The target is a putative transcriptional regulator from Herbiconiux, and the sequence shown may be only one domain of it.

Target sequence: MGGLPVCDVEVVYSVLGIDPARPELLRTLLALGPTTVEAAARAAGLSDGAALQRDVDELVAAGLVHETADAGERLFTADATAIEAMFHSLWRHIDRFGI

Starting binder: MKRFRRFSKEAYDKLASGHVGEYDLERWEGMLERLEEKKEKLEKKKEELEKRDDEEARELIRQIDKILVVIDDLIDMIEERVEIQREVKRRKKQ

Here is the predicted structure of the unmutated complex.
């Protein structure tokens, strides 16, 4: 069962647009594949800490990132299909401006 | 100063070795081109609205600003992924 992508501009903005750490984490997870929050934060040049774990948890709740377990480690993977679905939803929303 | 590394050697190596799957470059490049086109059109629409002095124009500007932030996030994401995958293809031809 795939998660529903984040589809509405207001919702996407609340997930990605307010805190710049979130799009940077998502971008980094997309590039690295399954990895830990600590490794993704290091690769993105972000501070490590509980705040970053909360950011990743919000990305999971939005359906943009998936958590798995491997040998006792929590691994996080960006969902490229969900990102494409988010693009298509955003595209439909922008059309409402007649642009 | 900061934010100059669009991709790391680790990201490149994982893609080149097959640990991370390839995406459809043509489709993702198409998404990138469409986002850049809409960004330009939204910026022009915003300029037109800035000449008005009414509440409707201000609300539309606020909505456009939120859309532009999200568009920039998507452009950065898609551009980096496309660039890493292109670089892998370039180096494999050597």
């Amino acid at each position: 069962m795939g998660g529903l992508p984040v589809c509405d501009v207001e919702v996407v903005y609340s997930v990605l647009g307010i805190d710049p750490a979130r799009p940077e984490l998502l971008r980094t997870l997309l590039a690295l594949g399954p990895t830990t929050v600590e490794a993704a934060a290091r690769a993105a040049g972000l501070s490590d800490g509980a705040a970053l774990q909360r950011d990743v948890d919000e990305l999971v709740a939005a359906g943009l990132v998936h958590e798995t377990a491997d040998a006792g480690e929590r691994l996080f993977t960006a969902d490229a299909t969900a990102i494409e679905a988010m693009f298509h939803s955003l595209w439909r929303h922008i059309d409402r401006f007649g642009i | 100063m900061k934010r100059f590394r669009r991709f790391s050697k680790e990201a490149y190596d994982k893609l080149a070795s097959g640990h991370v799957g390839e995406y459809d470059l043509e489709r993702w490049e198409g998404m990138l081109e469409r986002l850049e086109e809409k960004k330009e059109k939204l910026e022009k629409k915003k300029e037109e609205l800035e000449k008005r002095d009414d509440e409707e124009a201000r609300e539309l500007i606020r909505q456009i600003d939120k859309i532009l932030v999200v568009i920039d996030d998507l452009i950065d994401m898609i551009e980096e992924r496309v660039e890493i995958q292109r670089e892998v293809k370039r180096r494999k031809k050597q």

Everything here is computed rather than measured: the complexes are model-generated structures, and the effects on binding are predictions made from those interfaces.

## Positions 41, 66 and 73

What happens when the binder changes from K to A at position 41 in helix 3, and from K to R at position 66 and D to N at position 73 in helix 4? This candidate is predicted to improve binding, so all three changes carry forward. K41 only grazed the target's I99, and A41 makes no steady contact. R66 keeps K66's salt bridge with the target's E10 and its packing on Y13. The clearest gain is at 73: D73 packed on P23, while N73 also packs on L16 and hydrogen-bonds to its backbone. A neutral, polar asparagine probably suits this spot better than a charged aspartate, though the changes were not separated.

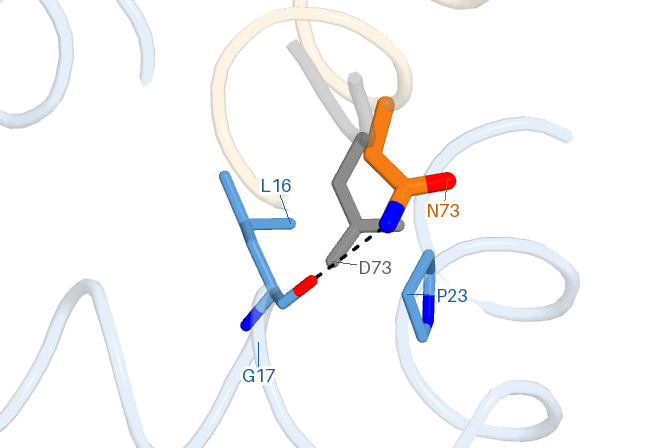
D to N at position 73, with the old side chain in gray, the new one in orange and the target's L16, G17 and P23 in blue. Here and below, any dashes link polar atoms that lie close in one sampled model; only those that persist from model to model count as bonds in the text.

## Positions 7, 27 and 66

Can the working design take F to L at position 7, in a loop near the start, R to E at position 27 in helix 3, and R to H at position 66? This candidate is predicted to impair binding strongly, and the working design stays as it was. L7 only brushes R27, T28 and A43 of the target. E27 loses the salt bridge that R27 made with the target's E84, and H66 keeps only a hydrogen bond to E10 beside its packing on Y13. The binder also shifts on the surface. Swapping a positive charge for a negative one opposite E84 is a likely contributor, but not an isolated one.

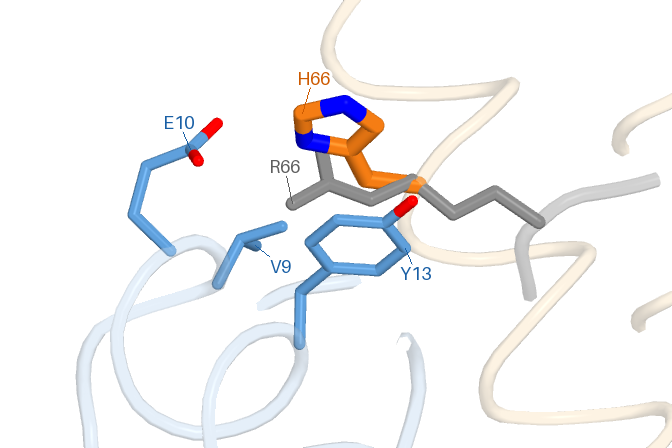
R to H at position 66, beside the target's V9, E10 and Y13.

## Positions 11, 14 and 20

Do A to I at position 11 and K to Q at position 14, both in helix 2, work alongside V to F at position 20 in the loop that follows? Together they are predicted to impair binding, and none is kept. Locally, little looks wrong. I11 packs on the target's A31 as A11 did, Q14 gains packing on L32 and a hydrogen bond to its backbone, and F20 moves from L32 to A31. Elsewhere, the binder's W28 loses its packing and hydrogen bond with E84, while K38 gains a salt bridge with D95. These contacts don't single out a cause.

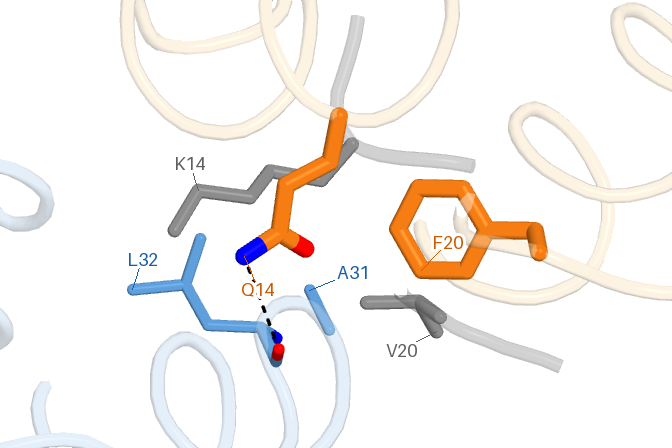
V to F at position 20 and K to Q at position 14, near the target's A31 and L32.

## Positions 20, 42 and 81

How does the working design respond to V to L at position 20, L to Q at position 42 in helix 3, and R to I at position 81 near the end of helix 4? The candidate is predicted to impair binding strongly, so the changes are dropped. L20 loses V20's packing on the target's L32. Q42 still packs on I99 and adds a hydrogen bond to its backbone. R81 had hydrogen-bonded to the backbone of L30, whereas I81 only packs on R27. Isoleucine's side chain cannot hydrogen-bond, which may be part of the cost, though the whole binder also shifts.

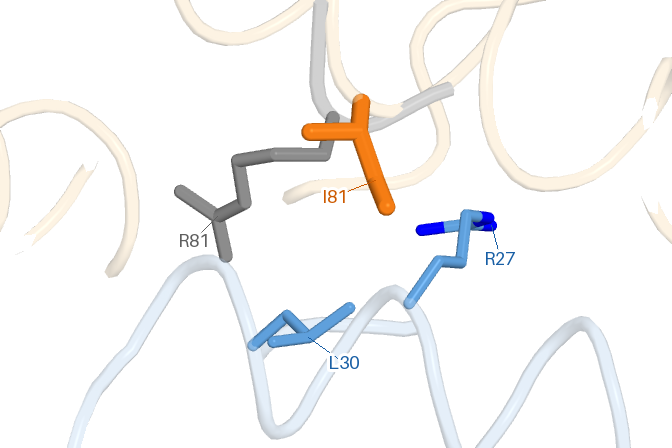
R to I at position 81, with the target's R27 and L30.

## Positions 27, 70 and 74

What if position 27 goes from R to G, while helix 4 changes from V to A at position 70 and from L to R at position 74? The prediction is strongly impaired binding, and the working design is unchanged. G27 has no side chain to keep R27's salt bridge with the target's E84. A70 still packs on L16 and L90 but loses Y13. R74 gives up L16 for F87 and forms its own salt bridge with E84, which evidently does not rescue the group. The lost side-chain bulk at 70 may matter, but the binder shifts and no single change can be blamed.

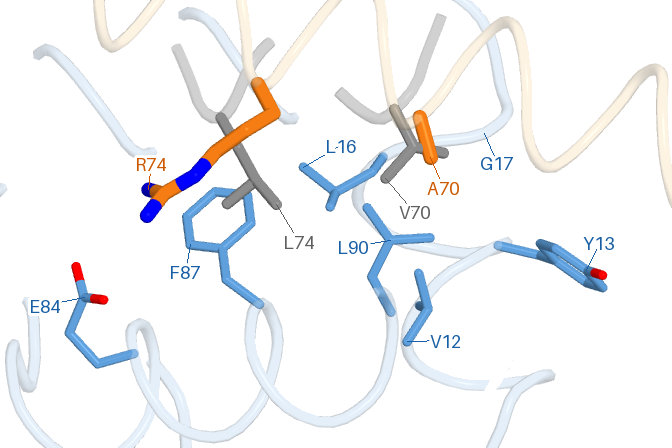
V to A at position 70 and L to R at position 74, among the target's V12, Y13, L16, G17, E84, F87 and L90.

## Positions 28, 66 and 81

Could more nonpolar side chains serve here, with W to L at position 28 in helix 3, R to L at position 66 and R to V at position 81? This candidate is predicted to impair binding strongly, and nothing is carried forward. W28 had packed on the target's L30, A80 and E84 and hydrogen-bonded to E84; L28 makes no steady contact. L66 packs on V9 and Y13 but loses the salt bridge with E10, and V81 merely brushes R27 where R81 had hydrogen-bonded to the backbone of L30. Uncharged leucine cannot pair with E10, one plausible loss among several.

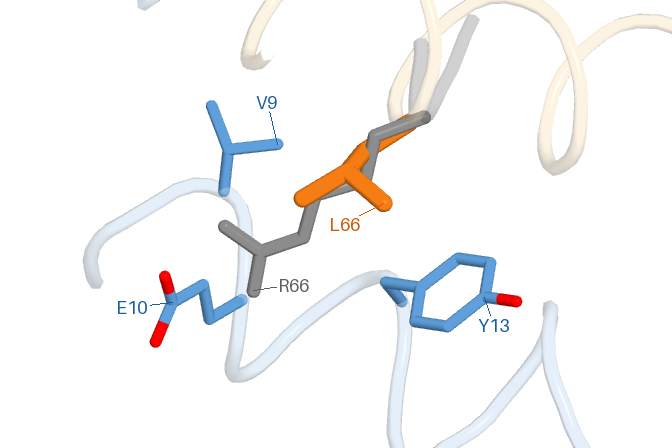
R to L at position 66, beside the target's V9, E10 and Y13.

## Positions 35, 64 and 77

Is there room for L to I at position 35 in helix 3, I to V at position 64 and M to N at position 77, both in helix 4? Binding is predicted to be strongly impaired, and the working design holds. The modelling does not settle on a reliable arrangement, so there are no new contacts to compare. Before the changes, L35 packed on the target's F87, I64 on I99, and M77 on L26, R27, L30 and I83. Polar asparagine is probably a poor match for that largely nonpolar patch, but the first two changes may also contribute.

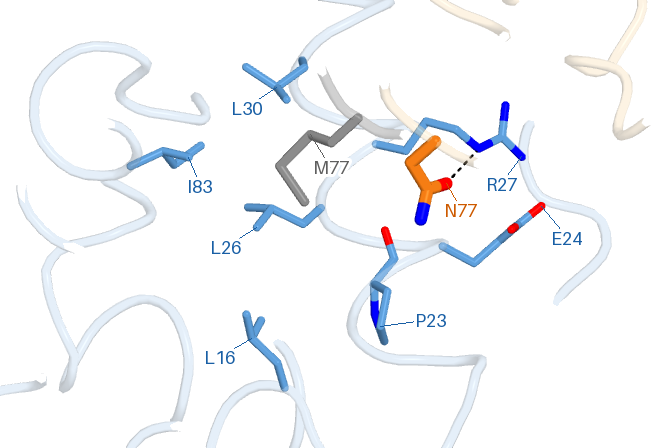
M to N at position 77, facing the target's L16, P23, E24, L26, R27, L30 and I83.

## Positions 73, 77 and 80

What do N to K at position 73, M to R at position 77 and E to Q at position 80 do along one stretch of helix 4? They are predicted to impair binding strongly, and all three are left behind. K73 packs on the target's Y13 but loses N73's packing on L16 and P23 and the hydrogen bond to L16's backbone. R77 leaves M77's patch, packing on P20 and P23 and hydrogen-bonding to the backbone of G17. Q80 makes no steady contact; being uncharged, it cannot replace E80's salt bridge with the target's R27, which may add to the loss. The binder's placement shifts as well.

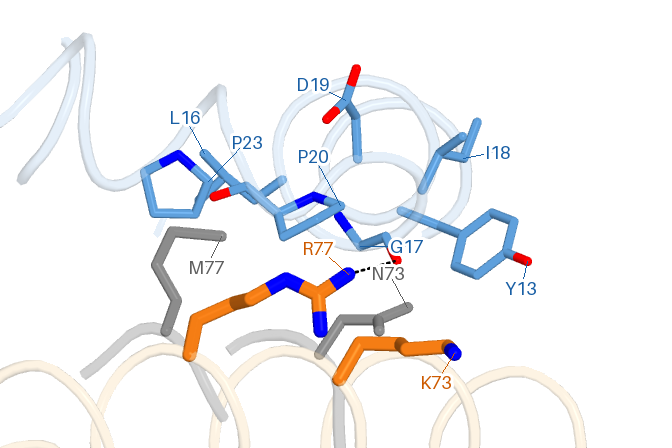
M to R at position 77 and N to K at position 73, with the target's Y13, L16, G17, I18, D19, P20 and P23.

## Positions 15, 24 and 67

How does the working design fare with L to I at position 15 in helix 2, D to K at position 24 in the loop before helix 3, and I to T at position 67 in helix 4? This candidate is predicted to improve binding, and all three changes join the working design. L15 had no steady contact, whereas I15 packs on the target's A31 and L32. Position 24 touches nothing before or after. T67 keeps I67's packing on Y13 and I94, adds F97 and gains a hydrogen bond to Y13. Threonine's mix of polar and nonpolar character may suit this spot, but its share of the gain is unknown.

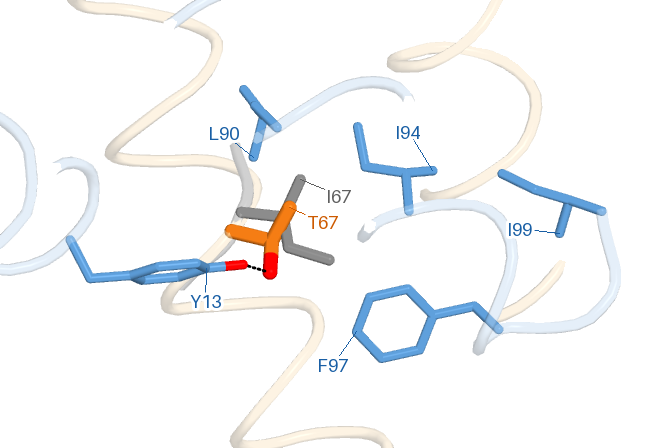
I to T at position 67, among the target's Y13, L90, I94, F97 and I99.

## Positions 11, 35 and 45

Would A to D at position 11, L to V at position 35 and K to Y at position 45, farther along helix 3, suit the new working design? The group is predicted to impair binding, so it goes no further. D11 packs on the target's L32, where A11 only brushed L32 and A43. V35 still packs on F87, and Y45 adds F97 to K45's packing on I99. Meanwhile W28 loses its contacts with I83 and E84, though Y23 picks up a hydrogen bond to E84. The contacts offer no clear reason for the decline.

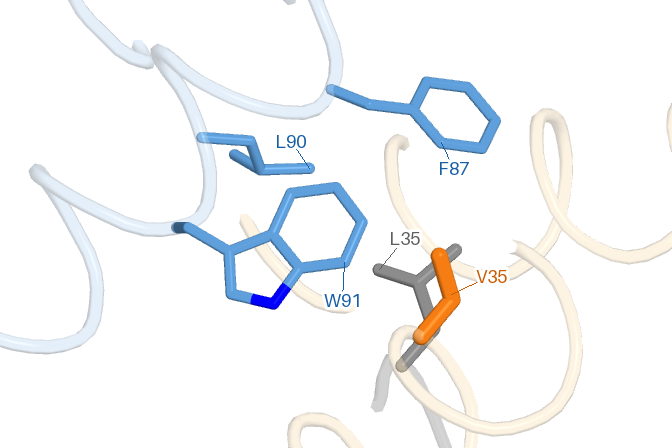
L to V at position 35, facing the target's F87, L90 and W91.

## Positions 19, 63 and 71

Does anything depend on H19 in the loop after helix 2, or on Q63 and I71 in helix 4, when they become F, R and V? Binding is predicted to stay about the same, and the working design is kept. H19 barely met the target's L30, and F19 has no steady contact. R63 loses Q63's hydrogen bond to R96 and its packing on F97. V71 packs on L90 rather than I94. W28 also loses its contacts with E84, while Y23 gains a hydrogen bond there. The contact at 63 therefore looks dispensable, at least in this company.

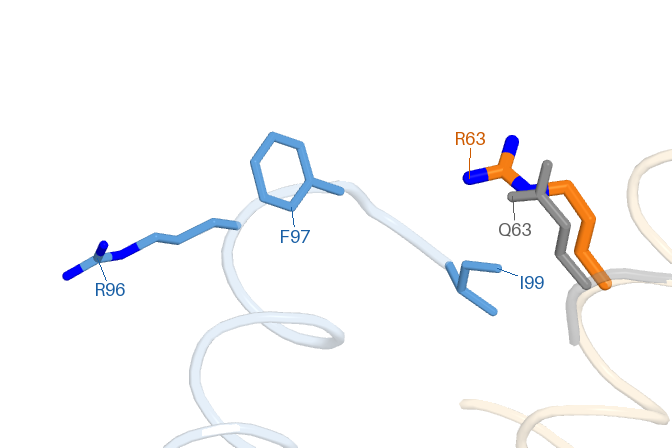
Q to R at position 63, near the target's R96, F97 and I99.

## Positions 23, 41 and 71

What follows from Y to D at position 23 in the loop, A to S at position 41 and I to V at position 71? Predicted binding is essentially unchanged, and the earlier side chains remain. Position 23 has no steady contact with either residue. S41 packs on the target's I99 just as A41 does. V71 only skims L90 and I94, where I71 packed on I94, and T67 loses its packing on F97. Serine is nearly as small as alanine, which may be why position 41 accepts it.

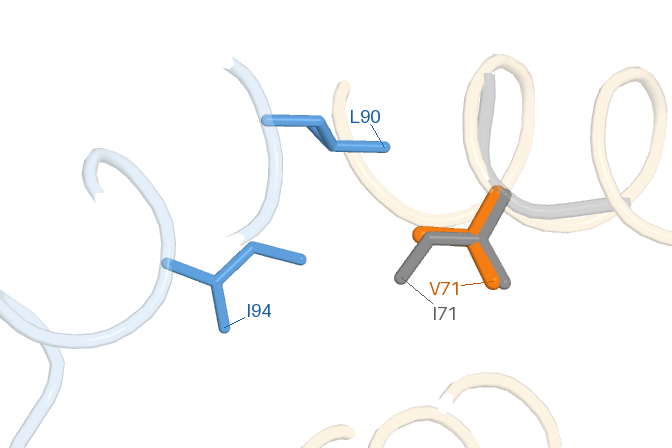
I to V at position 71, beside the target's L90 and I94.

## Positions 21, 23 and 34

Can G to F at position 21 and Y to Q at position 23, both in the loop, be combined with R to F at position 34 in helix 3? The candidate is predicted to bind about as well as the working design, which stays in place. Neither loop position contacts the target steadily before or after. F34 packs on the target's F87 and W91, as R34 did. An aromatic side chain is a natural partner for those aromatic residues. Farther away, K38 loses its salt bridge with D95 and L74 its packing on F87, without a visible penalty overall.

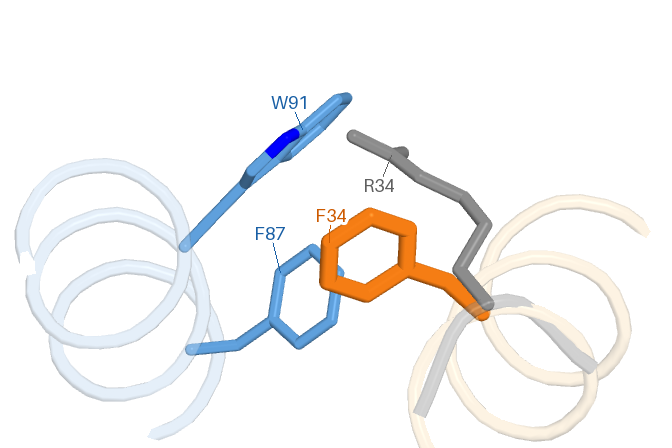
R to F at position 34, against the target's F87 and W91.

## Positions 21, 45 and 77

And G to L at position 21, K to F at position 45 and M to E at position 77? This group is predicted to impair binding strongly, and the working design remains. Again the model gives no dependable placement, so the new contacts cannot be read. Previously G21 touched nothing, K45 packed on the target's I99, and M77 packed on L26, R27, L30 and I83. A charged glutamate is probably ill suited to M77's mostly nonpolar surroundings, though the other changes are not cleared.

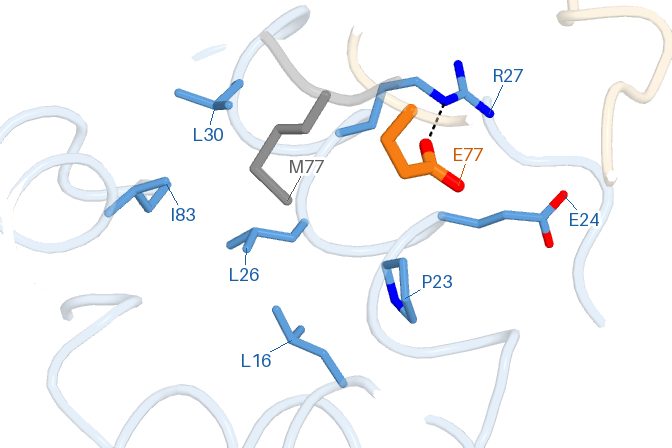
M to E at position 77, facing the target's L16, P23, E24, L26, R27, L30 and I83.

## Positions 6, 63 and 70

How much rests on R6 in helix 1, Q63 and V70, if they become K, E and M? Predicted binding is about the same, and the changes are not adopted. K6 loses R6's salt bridge with the target's E24 and its contacts with R27 and T28, but the neighboring R5 takes up T28. E63 keeps the packing on F97 without the hydrogen bond to R96. M70 retains V70's packing on Y13, L16 and L90 and adds V12, as a larger nonpolar side chain might. T67 loses its contacts with Y13, so those do not appear essential here.

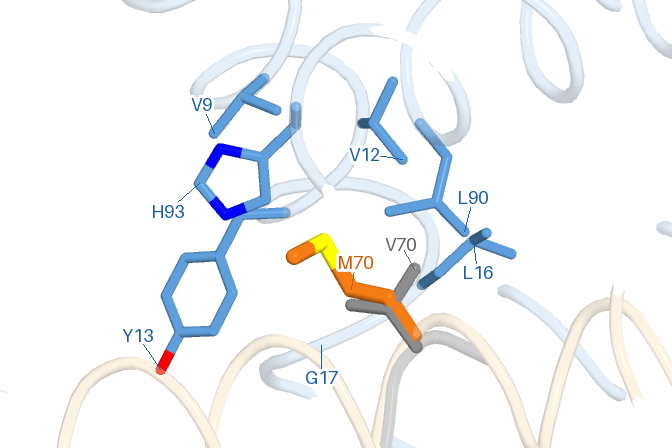
V to M at position 70, among the target's V9, V12, Y13, L16, G17, L90 and H93.

## Positions 7, 34 and 74

What do F to Y at position 7, R to M at position 34 and L to V at position 74 do together? They are predicted to impair binding strongly, and the working design stands. Y7 still packs on the target's A31 and A43 and adds T28. M34 keeps R34's packing on F87 and W91. V74, however, loses L74's packing on L16 and F87 and only touches M86 lightly. Valine's smaller side chain may explain that local loss, but W28 also loses its contacts with I83 and E84, so the blame stays shared.

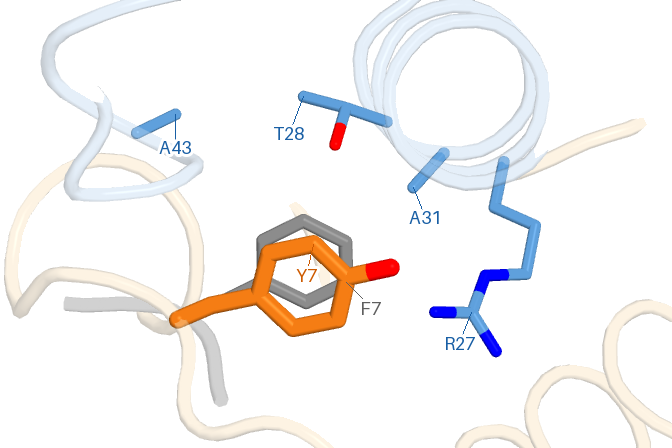
F to Y at position 7, beside the target's R27, T28, A31 and A43.

## The final design

The overall best is the candidate that brought in I15, K24 and T67 on top of A41, R66 and N73. It is predicted to bind better than the starting design.

Final binder: MKRFRRFSKEAYDKIASGHVGEYKLERWEGMLERLEEKKEALEKKKEELEKRDDEEARELIRQIDRTLVVIDNLIDMIEERVEIQREVKRRKKQ

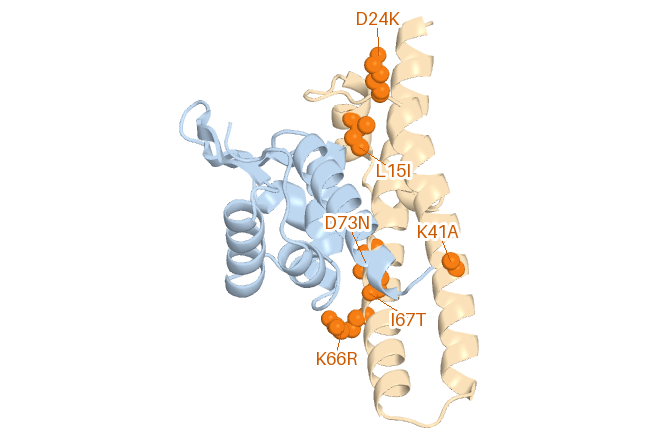
The whole final complex, with the target in pale blue, the binder in pale orange and the side chains that differ from the start as orange spheres.

## What this target wants from a binder

The predictions favor a nonpolar core along helix 4. Position 77 gives the most consistent signal: methionine packs on the target's L26, R27, L30 and I83, and every group that put a polar or charged residue there fares much worse. Position 70 wants a nonpolar side chain with some bulk, since methionine is tolerated while alanine appears only in a strongly impaired group. Leucine looks the safer choice at 74, and likewise at 35 against F87.

Around that core, the predictions favor well-placed polar groups: asparagine at 73 for L16's backbone, arginine at 66 near the target's E10, arginine at 27 for E84, glutamate at 80 for R27, and arginine at 81 near L30. Replacing any of these with the alternatives tried coincides with a strong predicted loss, always alongside other changes. Threonine at 67 and isoleucine at 15 came in with an improvement, but their separate worth is unknown.

Tryptophan at 28 is worth keeping, although its contacts with E84 can vanish without a predicted cost. Position 34 accepts arginine or phenylalanine against F87 and W91, and position 41 suits a small residue. Positions 6, 23, 63 and 71 look forgiving. The main things to avoid are polar or charged side chains at 77, nonpolar ones at 81, and loss of the positive charge at 27 or 66.